# Fitting a minibinder to a dogwood MYB domain protein

The binder covers a mostly helical surface of the L10-interacting MYB domain-containing protein-like from *Cornus florida*. Much of this surface is lined with lysine and arginine, and it borders the target's N-terminal stretch.

The target sequence, possibly a single domain of the protein: MASQIADVEESALWSTQLERCFVDIMVEEVNKGNMPSGIFTSKCWKKIAEEFKNKTNHAYNVKQLKAKFNRLRTKHCEFSTLLNETTGFGWDAETNTVTADEETWQTYLRAHPNAKCFRKKGCENYKILGVLFNMSTATGQLHYASTQDPPNIDKE

The starting minibinder, 86 residues long: SDELDEEIDSLIEAEAERIMRVLEDGDLEDRIDYFFEFFKKNDIELNEKTFALFKKNVSERMYEEFGVSVKLVAEVVDKFKERAKQ

A model of the two together, with the target as the first chain:
Amino acid sequence: MASQIADVEESALWSTQLERCFVDIMVEEVNKGNMPSGIFTSKCWKKIAEEFKNKTNHAYNVKQLKAKFNRLRTKHCEFSTLLNETTGFGWDAETNTVTADEETWQTYLRAHPNAKCFRKKGCENYKILGVLFNMSTATGQLHYASTQDPPNIDKE
Amino acid sequence: SDELDEEIDSLIEAEAERIMRVLEDGDLEDRIDYFFEFFKKNDIELNEKTFALFKKNVSERMYEEFGVSVKLVAEVVDKFKERAKQ
Repeated sequence: MASQIADVEESALWSTQLERCFVDIMVEEVNKGNMPSGIFTSKCWKKIAEEFKNKTNHAYNVKQLKAKFNRLRTKHCEFSTLLNETTGFGWDAETNTVTADEETWQTYLRAHPNAKCFRKKGCENYKILGVLFNMSTATGQLHYASTQDPPNIDKE
Repeated sequence: SDELDEEIDSLIEAEAERIMRVLEDGDLEDRIDYFFEFFKKNDIELNEKTFALFKKNVSERMYEEFGVSVKLVAEVVDKFKERAKQ
């Protein structure tokens, strides 16, 4: 009993372990071909939710899992955008963190205030998230070409 | 009154996803800074009544929509309140 309450409070939010587990489950479904248009069906979401509960003992409902999926997509897109804005940013692909001087950050954050979180840490699971979010860019509906290098990112 | 409670709840609803991102990705200082900006941009006066209503409504909504611990969010709001008294 006490450990269940403590798990929720100690994880506070999505822990690194919970996030990785969720991402791994979703990538397995992608590898099975269950995300051909960039979305999971309702039937697939129910399977994802059940497997997540079985592996983690966290019973997020489908709505909460969809919300997390959308936050991951947004974060991946924001980090991809940061990497595409290449003047003055260094990227450490091993840690998925970026470096820049203060002037570069101030200029970028005026236009992209939500990227502030990337100053302290990178985008966890960035490459793996590409499996989820880069596959559907062939239609252009998901704002990415991240399986391909974005135009002009670090190439020039 | 019930009208202020509903107003604060509606403002929280409008920014629920942003609040969640700040809670998830930010440290304590980022969260507190965001809550100050939230009160400021929405013209919410900082007092015991508005802190209590904000605490109740934000913790309930974060739990309902995102599954976040009510206690954790309430503790963050308590730290925001402590900072506001300084």

All structures here are predicted, and every verdict on binding is computed from them, not measured. Each trial makes one or two substitutions in the parent, meaning the best design so far.

## Helix 4 and the approach from helix 3

Does the L72F variant gain or lose affinity compared with the starting design? It is predicted to gain. In binder helix 4, L72 only grazes target E9, whereas phenylalanine rests against target E9, A12 and L13. The larger, flat ring probably covers nonpolar surface that leucine cannot reach. This variant becomes the parent.

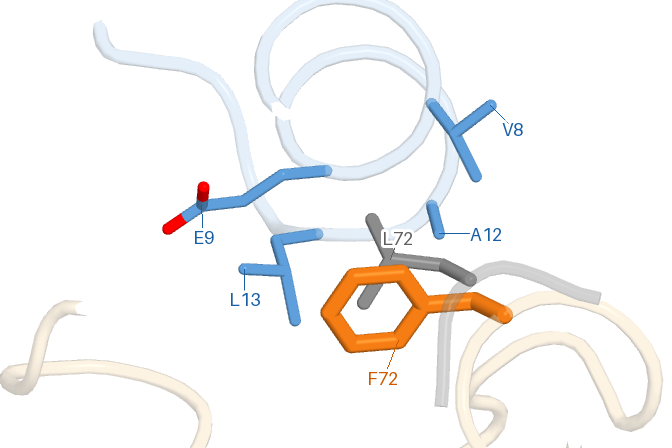
L72F beside target V8, E9, A12 and L13, with the old side chain gray, the new one orange and target residues blue. Here and below, any dashes link polar atoms that lie close in one sampled model; some don't hold up in repeat predictions, and the text doesn't count them.

Is Y63Q with S69P expected to increase affinity? No change is expected, so the parent stays. In binder helix 3, Y63 makes a backbone hydrogen bond to target Q64, which glutamine merely brushes. In the following loop, proline sits more closely against target A12 than serine does. A small loss and a small gain may cancel, or neither may matter much.

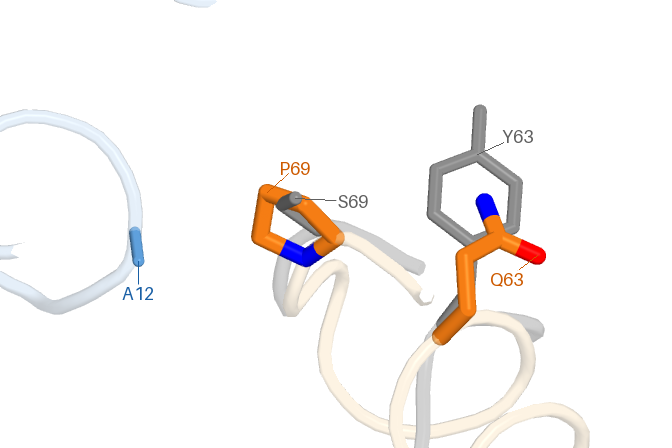
Y63Q and S69P, shown with target A12.

Would E65I leave the binder holding the target any differently? Yes, more weakly in the prediction, and it is dropped. E65, in binder helix 3, skims target K63, Q64 and A67, while isoleucine skims only Q64. Contacts this faint do not explain the decline.

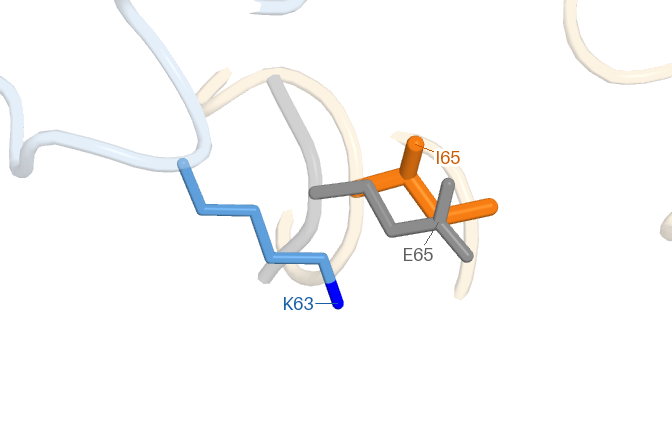
E65I, shown with target K63.

For binding, is E75L with K79V an improvement or a regression? A predicted improvement. Neither of the original helix 4 residues contacts the target consistently. Binder L75 now lies against target I5, a natural pairing of greasy side chains, while V79 still makes no lasting contact. The leucine is the likelier contributor, but no variant separates the two. Both join L72F in the new parent.

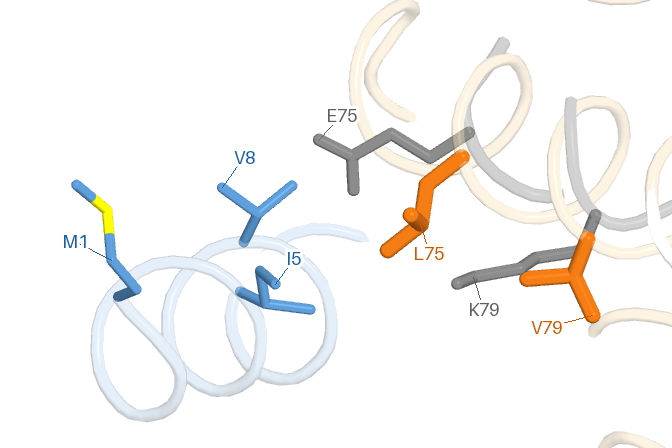
E75L and K79V, shown with target M1, I5 and V8.

Would E65V with V76L hurt the binder's grip? No, modelled binding holds steady, and the parent is kept. Binder V65 makes the same glancing contacts as glutamate, and L76 in helix 4 just reaches target I5. Elsewhere, binder E24 settles against target R71, while binder D25 loses its close fit with target K75. In this pair, at least, position 65 can do without its charge.

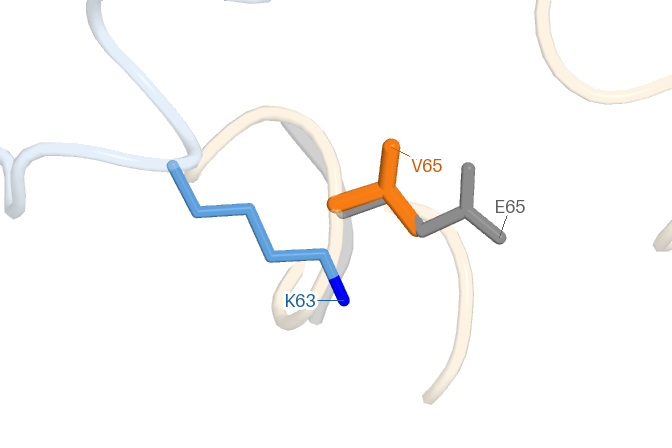
E65V, shown with target K63.

## Helix 1 and the loop beside the target's N-terminal helix

Suppose L23W is swapped in. Is that an upgrade for binding? No, it is a large predicted downgrade and is discarded. Leucine and tryptophan alike make only slight contact with target L13 from binder helix 1. Meanwhile, binder D25 no longer nestles against target K75, and binder D27 loses its salt bridge to target K120. The bulky ring may disturb how helix 1 and the next loop sit.

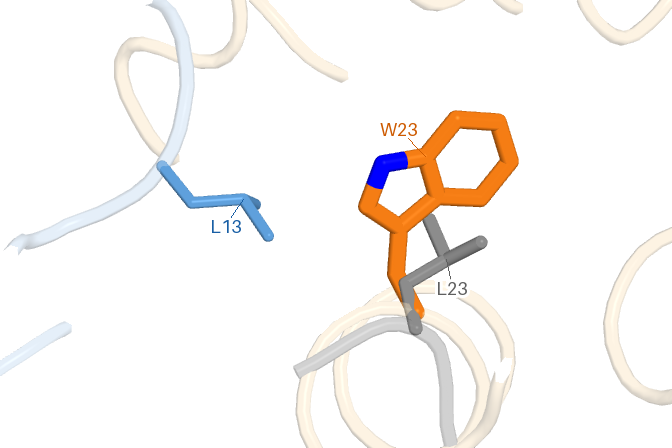
L23W, shown with target L13.

Does the variant with S69H and F72Y gain or lose affinity? It is predicted to lose, so the parent stands. Binder S69 lightly touches target V8 and A12, whereas histidine presses against target S11 and A12. Tyrosine keeps the contacts of binder F72 and adds target V8. More contact is therefore no guarantee of a better result. Histidine may crowd the loop, or the tyrosine hydroxyl may suit this patch poorly; the trial cannot say which.

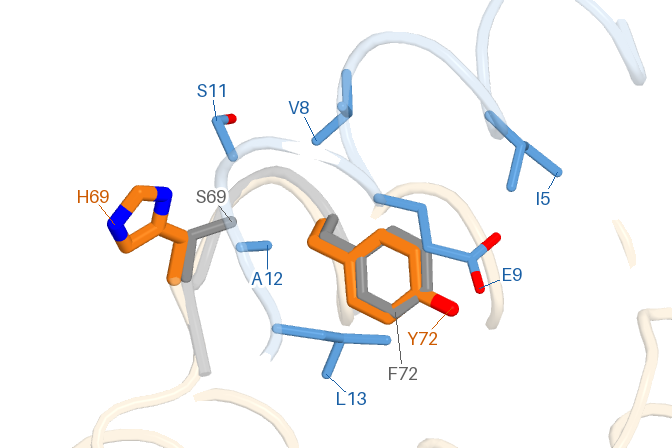
S69H and F72Y, shown with target I5, V8, E9, S11, A12 and L13.

Is S69K expected to increase affinity? No, a large decrease is expected, and it is rejected. Binder K69 leans on target S11 and forms a backbone hydrogen bond with it, but the binder shifts on the target. Binder Y63 and E64 lose their backbone hydrogen bonds to target Q64, and binder F72 loses its fit against target E9. Together with the proline and histidine variants, this suggests that position 69 suits compact residues.

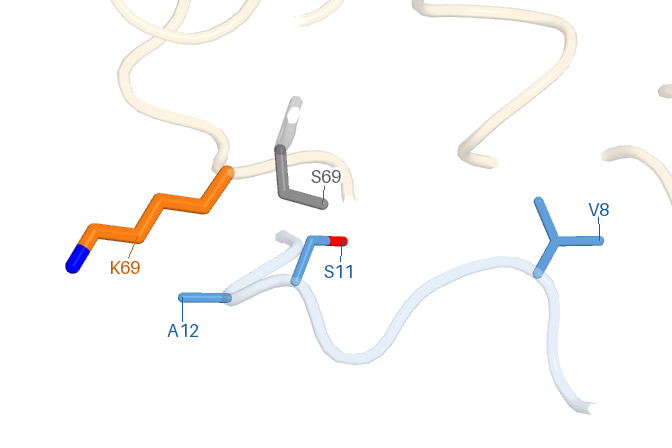
S69K, shown with target V8, S11 and A12.

## Helices 1 and 3 along the basic face

Would E24M with E65W change how the binder holds the target? Yes, the modelled hold is much weaker, and neither is kept. E24, in binder helix 1, forms salt bridges with target K68 and R71; methionine trades them for uncharged contact with target L13 and R71. Binder W65 remains as peripheral as glutamate, and binder E64 loses its backbone hydrogen bond to target Q64. New contacts from binder R21 to target N114 and binder D78 to target M1 do not compensate. The missing salt bridges are a plausible cause, though tryptophan may share the blame.

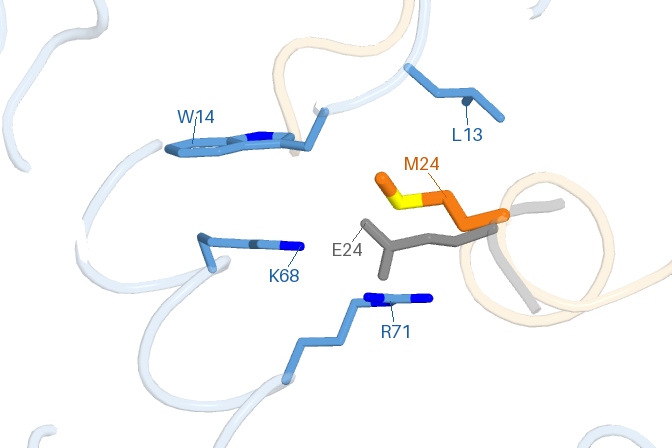
E24M, shown with target L13, W14, K68 and R71.

Is E64D an improvement or a regression? Neither; its predicted binding is on par, and the parent is unchanged. The shorter acid in binder helix 3 retains the backbone hydrogen bond to target Q64, and binder E82 picks up contact with target M1. A bond made through the backbone plausibly depends little on side-chain length.

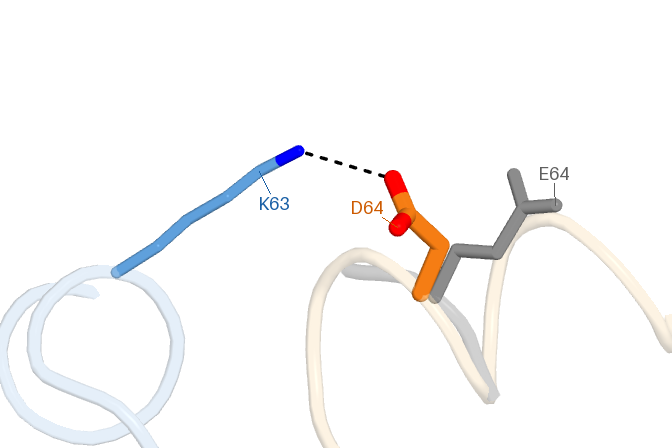
E64D, shown with target K63.

Would F66T with F72W hurt the binder's grip? Yes, predicted binding weakens sharply, and the pair is set aside. F66, in binder helix 3, rests on target A67, whereas threonine only skirts target Y60, Q64 and R71. Binder W72 loses the phenylalanine's fit, retaining just a graze of target E9. The backbone hydrogen bonds to target Q64 also go, although binder E17 and R18 gain hydrogen bonds to target T74 and N114, respectively. Threonine may be too small and tryptophan too large, but their effects are not separated.

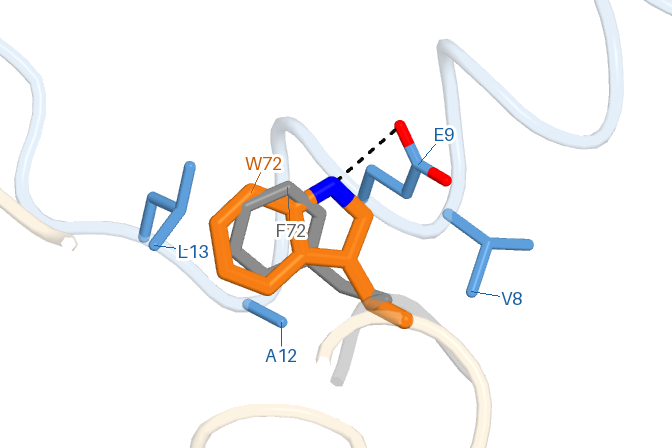
F72W, shown with target V8, E9, A12 and L13.

Suppose E65R is swapped in. Is that an upgrade? No, the prediction is more of a wash, so the parent remains. Arginine brushes target K63, Q64 and A67 just as binder E65 does. Since reversing the charge makes so little difference, lost charge is an unlikely explanation for the E65I result.

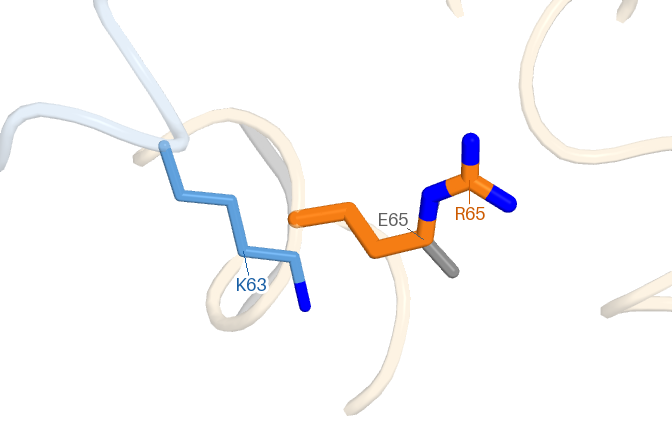
E65R, shown with target K63.

Does the variant with E24W and F66I gain or lose affinity? It is predicted to lose and is not carried forward. Binder W24 lies against target A67, K68 and R71 but cannot form salt bridges. Binder I66 exchanges firm contact with target A67 for light touches on target W14, Y60, Q64 and A67. In helix 1, binder M20 and D25 lose close contact with target R71 and K75, and binder R21 moves up against the like-charged target R71. Both trials that remove E24 fare poorly, consistent with a need for an acid there, though each includes another substitution.

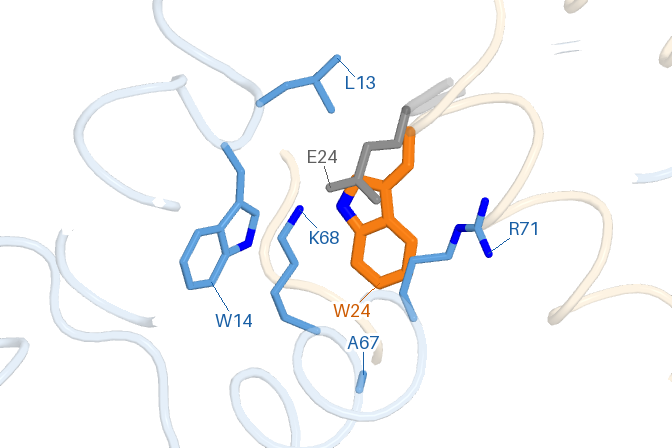
E24W, shown with target L13, W14, A67, K68 and R71.

## Helices 2 and 4 around target V8 and E9

Is R31F expected to increase affinity? No, a steep decrease is expected, and the parent is retained. R31, in binder helix 2, forms a salt bridge with target E9, while phenylalanine finds no stable partner on the target. Binder E64 also loses its backbone hydrogen bond to target Q64. This substitution is tested alone, and it suggests that the charge pair helps hold the binder in place.

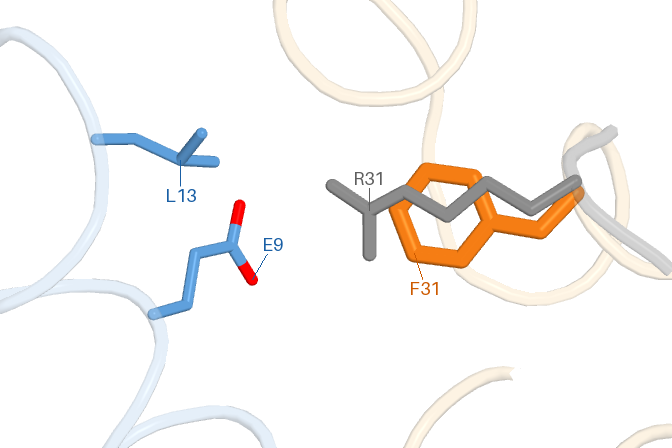
R31F, shown with target E9 and L13.

Would S69P with K71E leave the binder holding the target any differently? Essentially no differently in the prediction, so the parent stays. Binder P69 again fits against target A12. In helix 4, binder K71 lies along target V8, and glutamate gives up that contact. Either the lysine contributes little or proline offsets its loss.

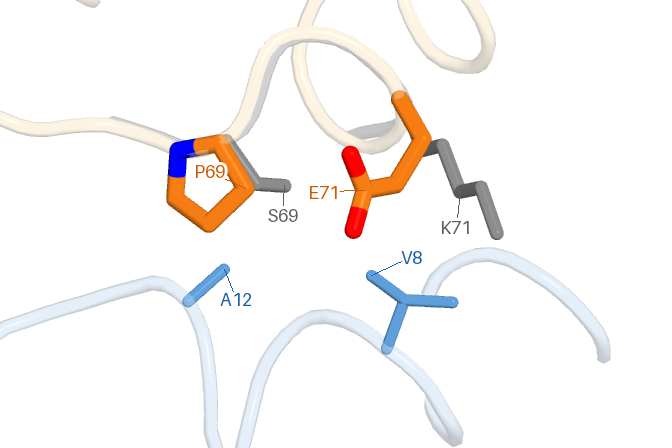
S69P and K71E, shown with target V8 and A12.

## What the target wants

The best design overall carries L72F, E75L and K79V. Its predicted binding is far better than that of the starting design, and its interface is modelled with confidence.

Its sequence: SDELDEEIDSLIEAEAERIMRVLEDGDLEDRIDYFFEFFKKNDIELNEKTFALFKKNVSERMYEEFGVSVKFVALVVDVFKERAKQ

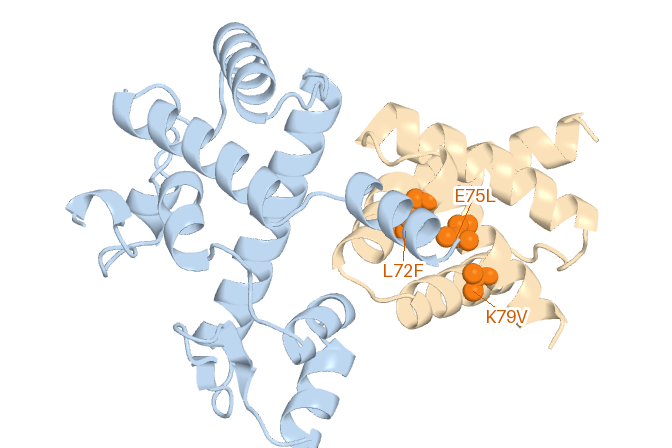
The final complex, with the target pale blue, the binder pale orange and side chains that differ from the start as orange spheres.

The predictions favor nonpolar side chains along the target's N-terminal stretch: phenylalanine at binder position 72 against target E9, A12 and L13, and probably leucine at 75 against target I5. Binder V68 rests on target L13, while binder F66 and M20 cover target A67 and R71.

They also favor matched charges. The best-supported case is arginine at binder position 31 for target E9, followed by glutamate at 24 for target K68 and R71. Untested but present in the final model are salt bridges from binder D25, D27 and D30 to target K75, K116 and K120, and from binder R21 to target E78. The backbone hydrogen bonds from binder positions 63 and 64 to target Q64 seem worth preserving, since one or both vanish in several of the poorest variants.

The predictions allow aspartate at binder position 64, arginine at 65 and, in the pairs tried, proline at 69. They disfavor tryptophan at 23, isoleucine at 65, lysine at 69 and trading salt bridges for hydrophobic bulk. On the less certain evidence of paired substitutions, they also argue against enlarging binder F72 or shrinking binder F66.